User: The target is the chaperone NapD from Rhodobacterales: MNNELHISSLLVRSNPARMAAVLDTIKSMPNAEISQTDPSGKIIVLFEADSDRAIGDALAKIQLLDGVASAALVFHQTCDAQELALQEGTPQ

The starting nanobody, numbered sequentially along its chain, is: QVQLQESGGGLVQPGGSLRLSCAASGFTVNNHSMGWVRQAPGEGREWVSAIIGISTKTYYADSVKGRFTIARDNVKNTLYLLMDSLKSDDTAVYYCARRSLDLSTLRGYWGYWGQGTQVTVSS

The two are predicted to dock like this:
């Protein structure tokens, strides 16, 4: 059984006029969380997934969205599924 | 507003079976990594099971592997824990939980919790 968890940060640069629609689409994607936005159309998206392929597929989908000028992986971390066993409920 | 409500707990004999349900509102269960955590009397919380990622890969703690099955139903927006071959050590409050990402550490954590449902395994 694969015991890896993958966490990635994507930088999305969108057309500001279409940013709301882009955000709605990203929010509908599995395991995506919006970390940061600003009025210039910049969006930071975090993903937690069970494989690199899942992250790559998400990136490719976002790159093709109407209103997206670019999307790139800016951070990627692999950790052990033992992270699921953390006993503390809320880290902050 | 994210909310999780567990149900289906109760008293069961050793070797018995039980299905826990977790009704979710404020989000779609298929879009998030979900799991179950339990807390026995006088003990810390113990992670039990999770569904992680787009491919719906499932994970289990060694203590329940082979006996418990996590599943979700997107039509009902509900997470399940199917528990078979129950033992007295499984007695606990079972919480449904949803993962979130901590933006400062870039790590996952269990960020949303239900109120819990009591499972008691006793002869």
């Amino acid at each position: 059984m694969n015991n890896e968890l993958h966490i990635s940060s994507l930088l999305v640069r969108s057309n500001p006029a279409r940013m709301a629609a882009v955000l709605d689409t990203i929010k509908s994607m599995p395991n995506a969380e919006i970390s940061q936005t600003d009025p210039s159309g910049k969006i930071i998206v975090l993903f937690e997934a069970d494989s690199d392929r899942a992250i790559g597929d998400a990136l490719a989908k976002i790159q093709l969205l109407d209103g997206v000028a670019s999307a790139a992986l800016v951070f990627h971390q692999t950790c052990d599924a033992q992270e699921l066993a953390l006993q503390e409920g809320t880290p902050q | 507003q994210v909310q999780l409500q567990e149900s289906g707990g109760g008293l069961v004999q050793p070797g018995g079976s039980l299905r826990l349900s977790c009704a979710a509102s404020g989000f779609t269960v298929n879009n998030h990594s979900m799991g179950w955590v339990r807390q026995a009397p006088g003990e810390g919380r113990e992670w039990v099971s999770a569904i992680i990622g787009i491919s719906t890969k499932t994970y289990y703690a060694d203590s329940v592997k082979g006996r418990f099955t996590i599943a979700r139903d997107n039509v009902k927006n509900t997470l399940y824990l199917l528990m078979d071959s129950l033992k007295s050590d499984d007695t606990a409050v079972y919480y449904c939980a949803r993962r979130s990402l901590d933006l400062s550490t870039l790590r996952g954590y269990w960020g949303y919790w239900g109120q819990g449902t009591q499972v008691t395994v006793s002869s």

Model: Every structure and binding effect discussed here is inferred by computation rather than measured.

User: The first candidate is D102I. Binder Asp102, in CDR3, has no lasting contact with the target. For predicted binding, is this an upgrade or a downgrade?

Model: Neither; a sideways move. Ile102 rests against target Glu33, but the binder shifts and loses several contacts with target Leu84, so gains and losses may cancel. The starting design remains the template, the best so far, on which each candidate is built.

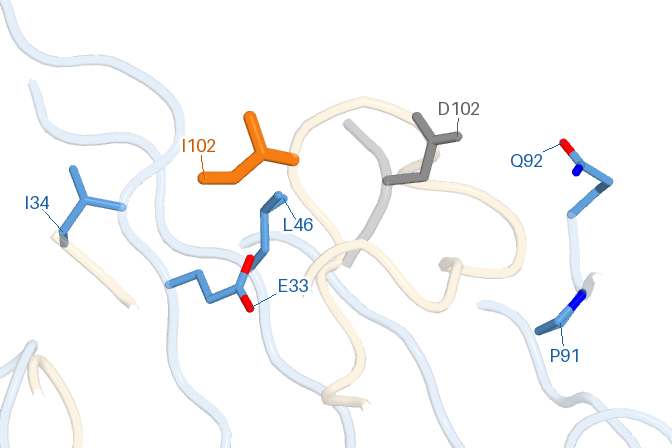
D102I is shown near target Glu33 and Leu46, with the old side chain gray, the new one orange and target residues blue. These views use one predicted model apiece and draw its polar contacts as dashes; only those that persist from model to model count as bonds in the text.

User: Binder Lys57, in CDR2, hydrogen-bonds to the backbone of target Asn2 and lies against Asn2 and Asp50. Up, down or flat: how does K57I affect modelled binding?

Model: Sharply down, with no reliable bound arrangement. Isoleucine's side chain cannot donate that hydrogen bond, and lysine's positive charge probably suits the acidic target Asp50.

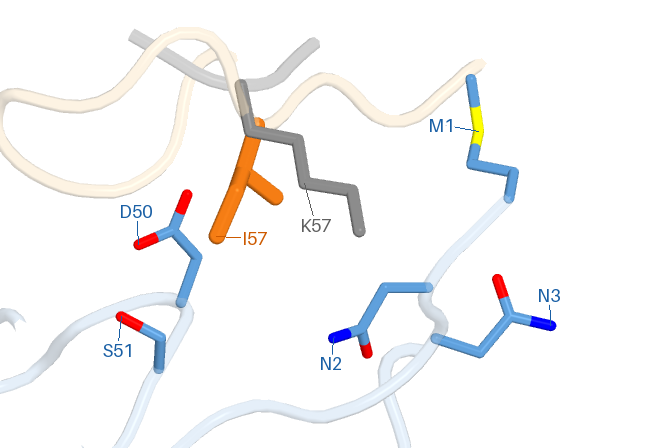
K57I is overlaid on the template's pose near target Asn2 and Asp50.

User: Next come Y59A and G108A together. Binder Tyr59, in CDR2, contacts target Asn3, Leu5, Ala81 and Leu84, while Gly108 in CDR3 grazes target Ile7 and Glu48. Is the pair expected to increase affinity?

Model: No; a decrease is expected, and the binder's placement becomes uncertain. Removing the broad aromatic ring or adding a methyl group at 108 could each be responsible.

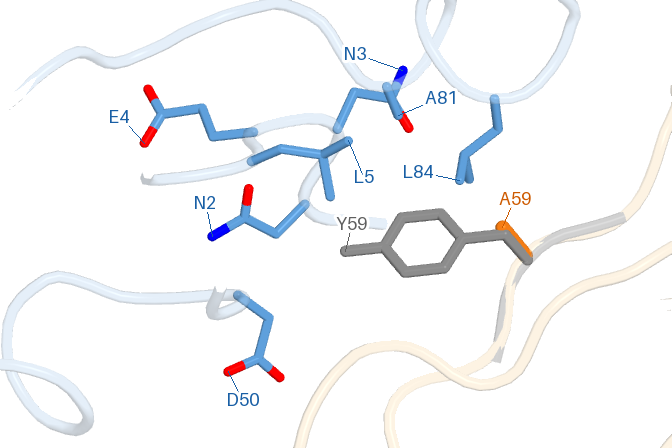
Y59A is overlaid on the template's pose near target Asn3, Leu5, Ala81 and Leu84.

User: G108R alone replaces that same glycine beside target Ile7 and Glu48. Is predicted binding diminished?

Model: Yes, greatly, and no convincing complex emerges. Arginine might seem a good partner for target Glu48, but binder Arg99 already pairs with it, and there is probably too little room for another long side chain.

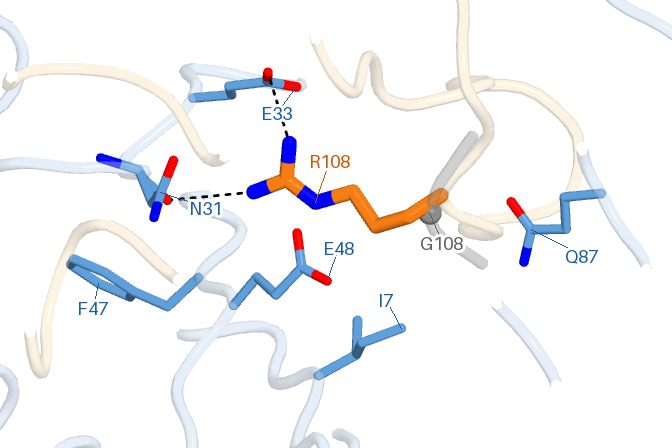
G108R is shown with target Ile7, Glu33 and Glu48.

User: Binder Ser104, in CDR3, makes no consistent target contact. Compared with the template, does S104H improve computed binding?

Model: No, it is on a par. Histidine finds no steady partner either, which suggests that this side chain lies outside the interface.

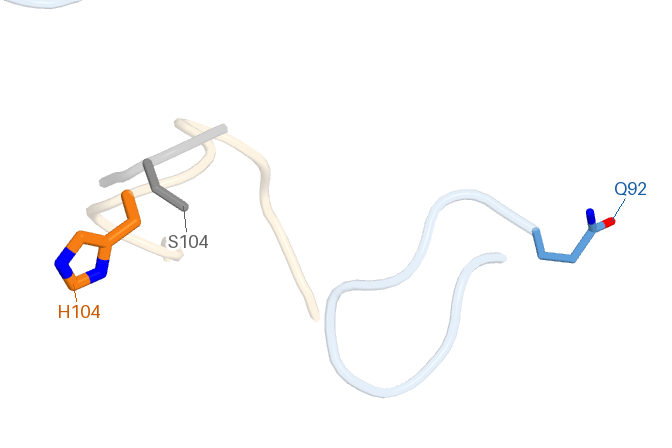
S104H is shown with target Gln92.

User: Binder Ile52, in CDR2, nestles against target Leu5, Ala49 and Leu84. Is I52Y a predicted upgrade or downgrade?

Model: A large downgrade, leaving the binder without a dependable placement. The space between those target residues likely fits a medium aliphatic side chain but cannot take a tyrosine ring.

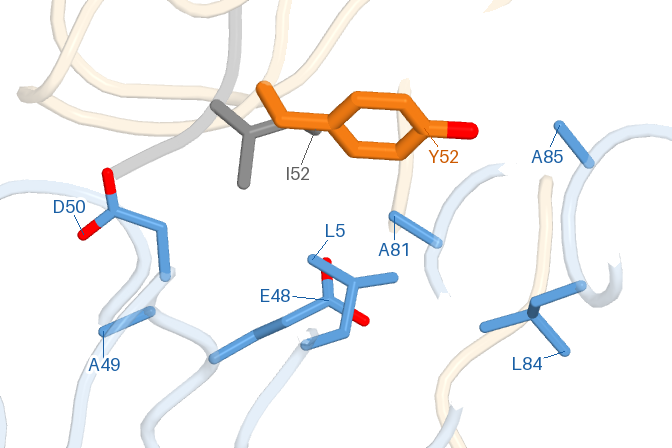
I52Y is shown among target Leu5, Ala49 and Leu84.

User: Binder Asn31, in CDR1, touches target Pro30 and hydrogen-bonds to the backbones of target Ser28 and Asn31. Does N31R send modelled binding up or down, or leave it flat?

Model: Flat. Arginine keeps both hydrogen bonds and leans on target Ser28 instead of Pro30. One bond runs backbone to backbone, which may help explain the tolerance. The swap is not kept.

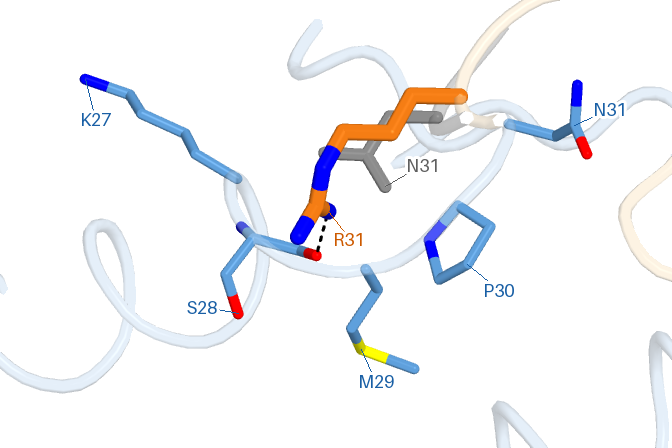
N31R is shown with target Ser28, Pro30 and Asn31.

User: Binder Leu101, in CDR3, sits against target Glu33, Leu46, Phe47 and Glu48, with its backbone hydrogen-bonded to Glu33. Is L101F expected to raise affinity?

Model: No; a drop is expected, with no trustworthy bound structure. Phenylalanine is also hydrophobic, so the likely problem is how its larger, flat ring fits against the target's strands.

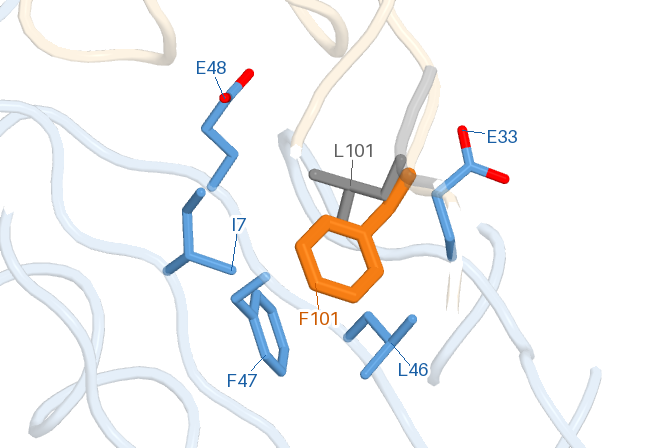
L101F is shown with target Glu33, Leu46, Phe47 and Glu48.

User: K57W returns to the binder lysine that meets target Asn2 and Asp50. Is computed binding diminished?

Model: Yes, severely, and the binder's position is unresolved. Tryptophan and isoleucine differ greatly in size yet both fare badly, pointing to a need for lysine's flexible reach and charged tip.

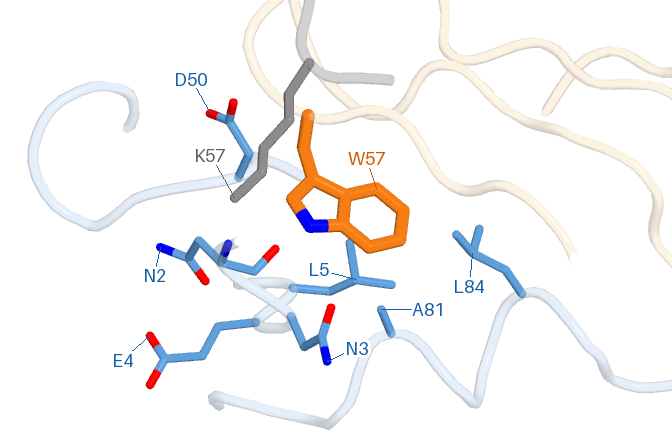
K57W is overlaid on the template's pose near target Asn2, Asn3 and Asp50.

User: Now S100Y comes with D102I, both in CDR3. Binder Ser100 only brushes target Glu33, and Asp102 has no regular partner. Does this version improve on the template's predicted binding?

Model: Yes, it improves, and this candidate becomes the template. Tyr100 lies along target Gly89, Thr90 and Pro91, hydrogen-bonding to the backbones of the first two. Ile102 just reaches target Leu46, while binder Leu103 gains target Gln36 and Ile44. Since D102I alone made little difference, tyrosine's hold on the loop is the likelier cause, though the swaps may cooperate.

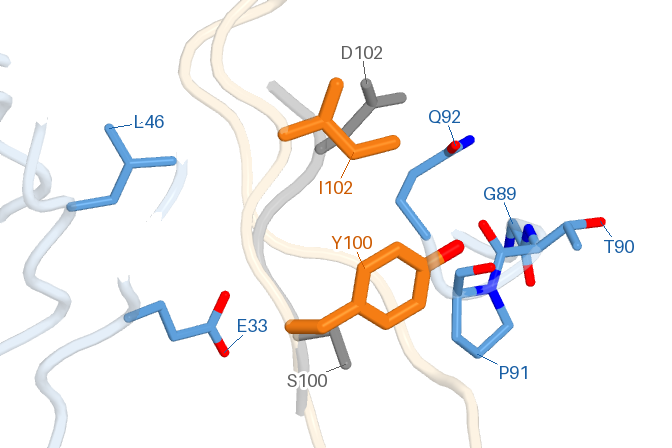
S100Y and D102I are shown with target Leu46, Gly89, Thr90 and Pro91.

User: In this template, binder Ile52 contacts target Leu5, Glu48 and Ala49. For modelled binding, is I52L an upgrade or a downgrade?

Model: An upgrade, and it is carried forward. Leu52 touches target Leu5 and Asp50, and the backbones of binder Gly53 and Ile54 gain hydrogen bonds to target Asn31. Moving the side chain's branch away from the backbone may let CDR2 settle more closely.

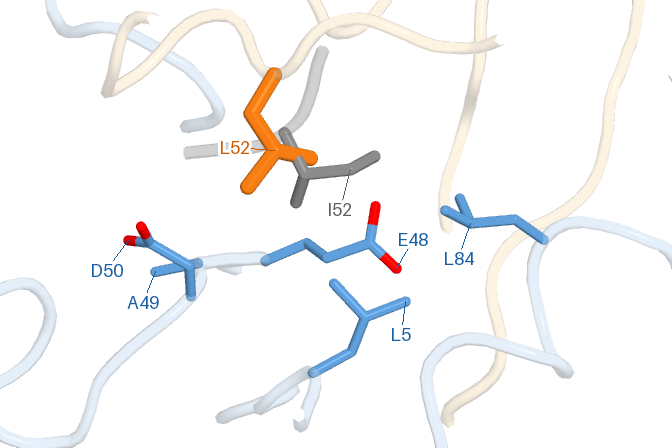
I52L is shown with target Leu5, Ala49 and Asp50.

User: Besides that backbone bond, binder Ile54 touches target Pro30, Asn31, Ala49 and Ala54. Up, down or flat: what is predicted for I54G?

Model: Flat, so Ile54 stays. Glycine only skims target Pro30, and binder Ser55 loses its bond to target Asp50, while binder Tyr112 gains target Pro91. The contacts do not readily explain why so much loss costs so little.

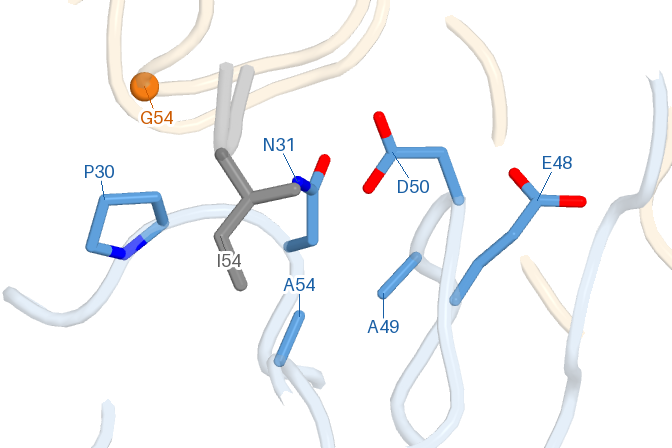
I54G is shown with target Pro30, Asn31, Ala49 and Ala54.

User: Binder Ser33, in CDR1, hydrogen-bonds to target Asn31. Is S33T expected to increase affinity?

Model: Yes, an increase is expected, and the swap joins the template. Thr33 bonds to both target Asn31 and Glu48, while binder Tyr59 gains a bond to the backbone of target Glu4. The added methyl group may hold the hydroxyl where it can serve two partners.

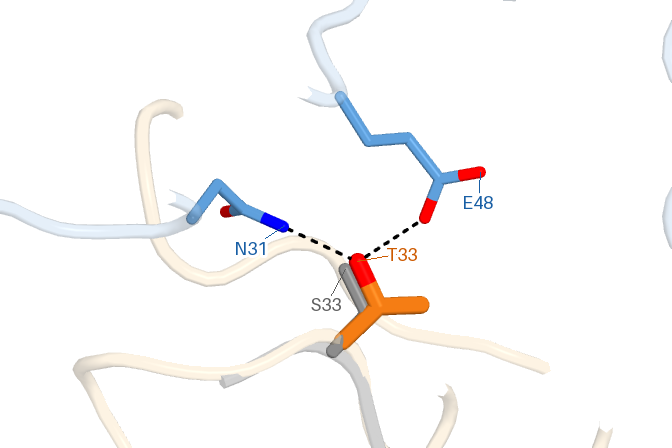
S33T is shown with target Asn31 and Glu48.

User: L52D and I54N come together in CDR2. Binder Leu52 now touches target Ala49 and Asp50, and binder Ile54 meets target Pro30, Asn31 and Ala49. Is modelled binding diminished?

Model: Yes, heavily, with no credible bound arrangement. Two hydrophobic side chains turn polar, and one brings a negative charge toward target Asp50. This candidate alone cannot separate their effects.

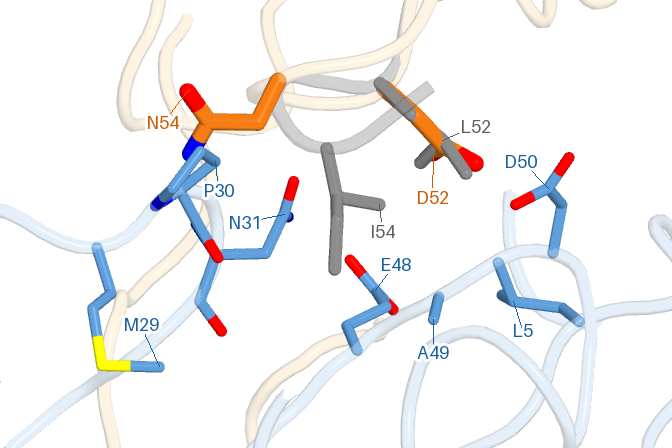
L52D and I54N are overlaid on the template's pose near target Pro30, Ala49 and Asp50.

User: Binder Ser55, in CDR2, hydrogen-bonds to target Asp50. Against the template, does S55Q improve computed binding?

Model: No, it declines. Glutamine still touches target Asp50 but loses the hydrogen bond, and binder Tyr59 parts from target Asn3. Serine's short reach probably places its hydroxyl at a suitable distance, which glutamine overshoots.

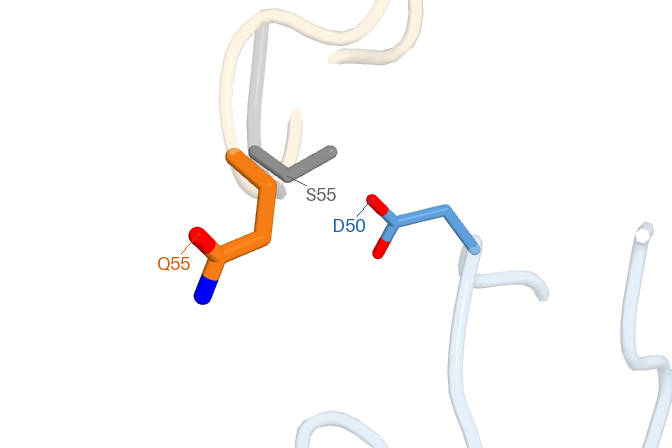
S55Q is shown with target Asp50.

User: Binder Arg99, in CDR3, forms a salt bridge with target Glu48 and also presses on target Leu84. Is R99N an upgrade or a downgrade in the predictions?

Model: A major downgrade, and no well-defined complex results. Asparagine is short and neutral, so it cannot make the salt bridge and probably gives up the packing too.

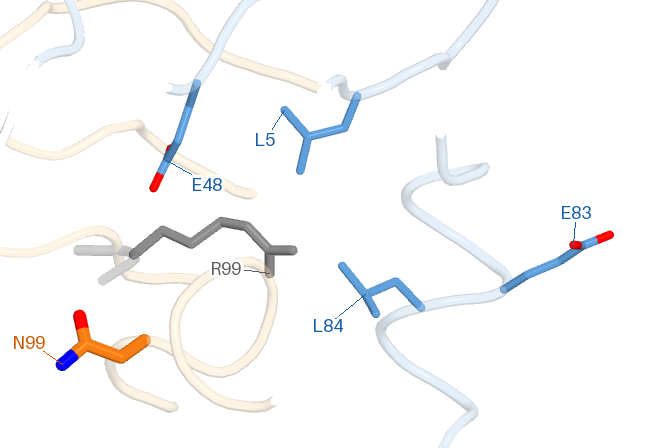
R99N is shown with target Glu48 and Leu84.

User: L52D by itself replaces the binder leucine against target Ala49 and Asp50. Is expected binding up, down or flat?

Model: Down. Asp52 sits close to target Asp50, where like charges probably repel. Binder Thr33 loses its bond to target Glu48, and binder Gly53 its bond to target Asn31. The decline is smaller than with I54N included, suggesting that asparagine added to that pair's cost.

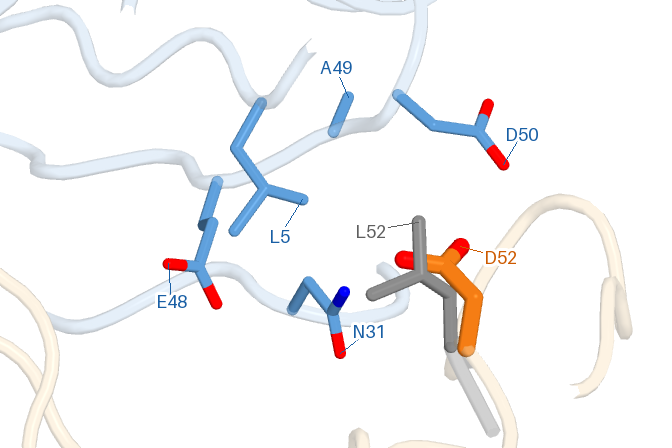
L52D is shown with target Asn31, Glu48, Ala49 and Asp50.

User: Consider N30E with I54Y. Binder Asn30, in CDR1, lightly touches target Pro30, while binder Ile54 contacts target Pro30, Asn31 and Ala49. Is higher affinity expected?

Model: No; a large decrease is expected. Glu30 finds no stable partner, Tyr54 retains only target Pro30, and binder Thr33 loses its bond to target Glu48. Since glycine was tolerated at 54, tyrosine's bulk may matter more than the lost packing, but the glutamate could also be responsible.

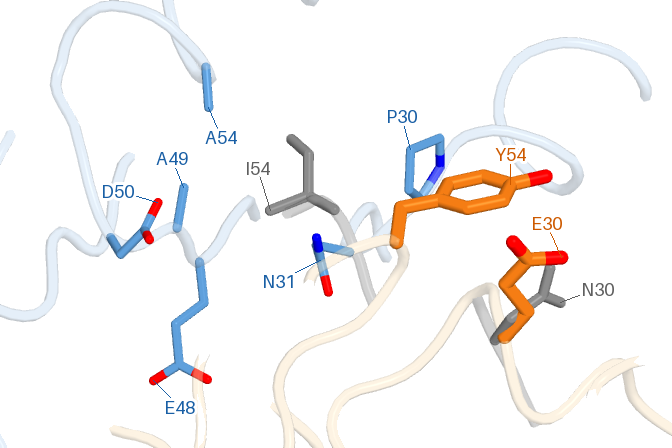
N30E and I54Y are shown with target Pro30, Asn31 and Ala49.

User: Binder Tyr100 lies along target Gly89, Thr90 and Pro91 and hydrogen-bonds to that loop's backbone. Does Y100P improve predicted binding over the template?

Model: No, it declines steeply, and the binder cannot be placed with confidence. Proline has neither the aromatic ring nor the hydroxyl, and its constrained backbone may also distort CDR3 between binder Arg99 and Leu101.

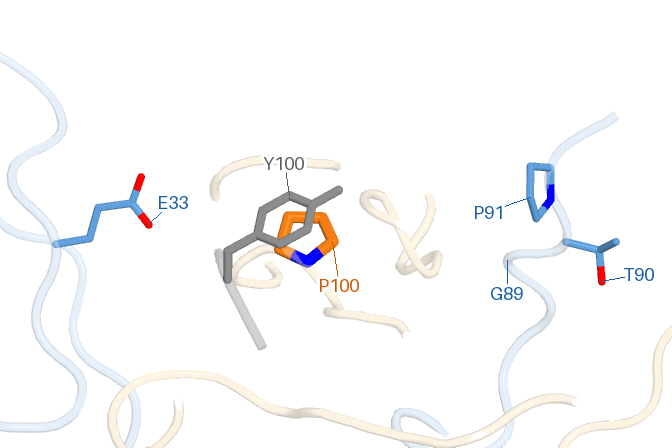
Y100P is shown with target Gly89, Thr90 and Pro91.

User: Which design comes out best overall?

Model: The template carrying S33T, I52L, S100Y and D102I. It is predicted to bind far better than the start, with a confidently modelled interface. Its sequence is: QVQLQESGGGLVQPGGSLRLSCAASGFTVNNHTMGWVRQAPGEGREWVSAILGISTKTYYADSVKGRFTIARDNVKNTLYLLMDSLKSDDTAVYYCARRYLILSTLRGYWGYWGQGTQVTVSS

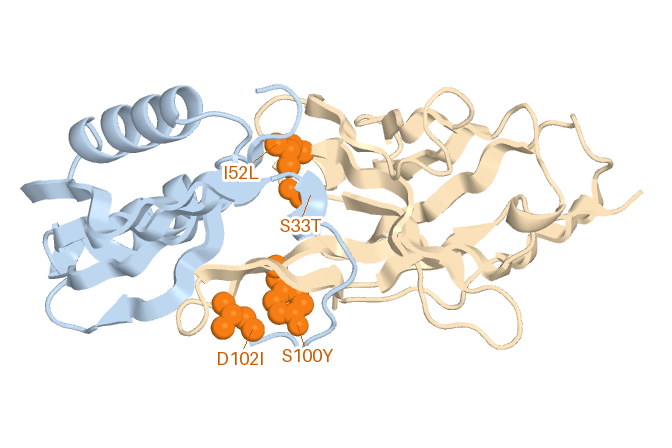
The whole final complex is shown with the target pale blue, the binder pale orange and side chains that differ from the start as orange spheres.

User: What does this target want from a binder?

Model: The predictions favor well-placed partners for its acidic residues. Binder Arg99 pairs with target Glu48, Thr33 links target Glu48 and Asn31, and a short hydroxyl at binder position 55 and a lysine at 57 suit target Asp50 and its surroundings.

They also favor hydrophobic side chains of moderate size: leucine at binder position 52 beside target Ala49, and leucine at 101 over target Leu46 and Phe47. Tyrosine at binder position 100 extends the interface to the target's loop from Gly89 to Pro91. Binder Tyr59, which joins Trp47 and Ala50 around target Leu84, looks worth keeping, though it is changed only as part of a pair.

The predictions disfavor aromatic rings at binder positions 52 and 101, arginine in place of Gly108, negative charge at 52, glutamine at 55, hydrophobic replacements for Lys57, a short neutral residue at 99 and proline at 100. Binder positions 31, 102 and 104 accept the single swaps tried, with little computed gain or loss.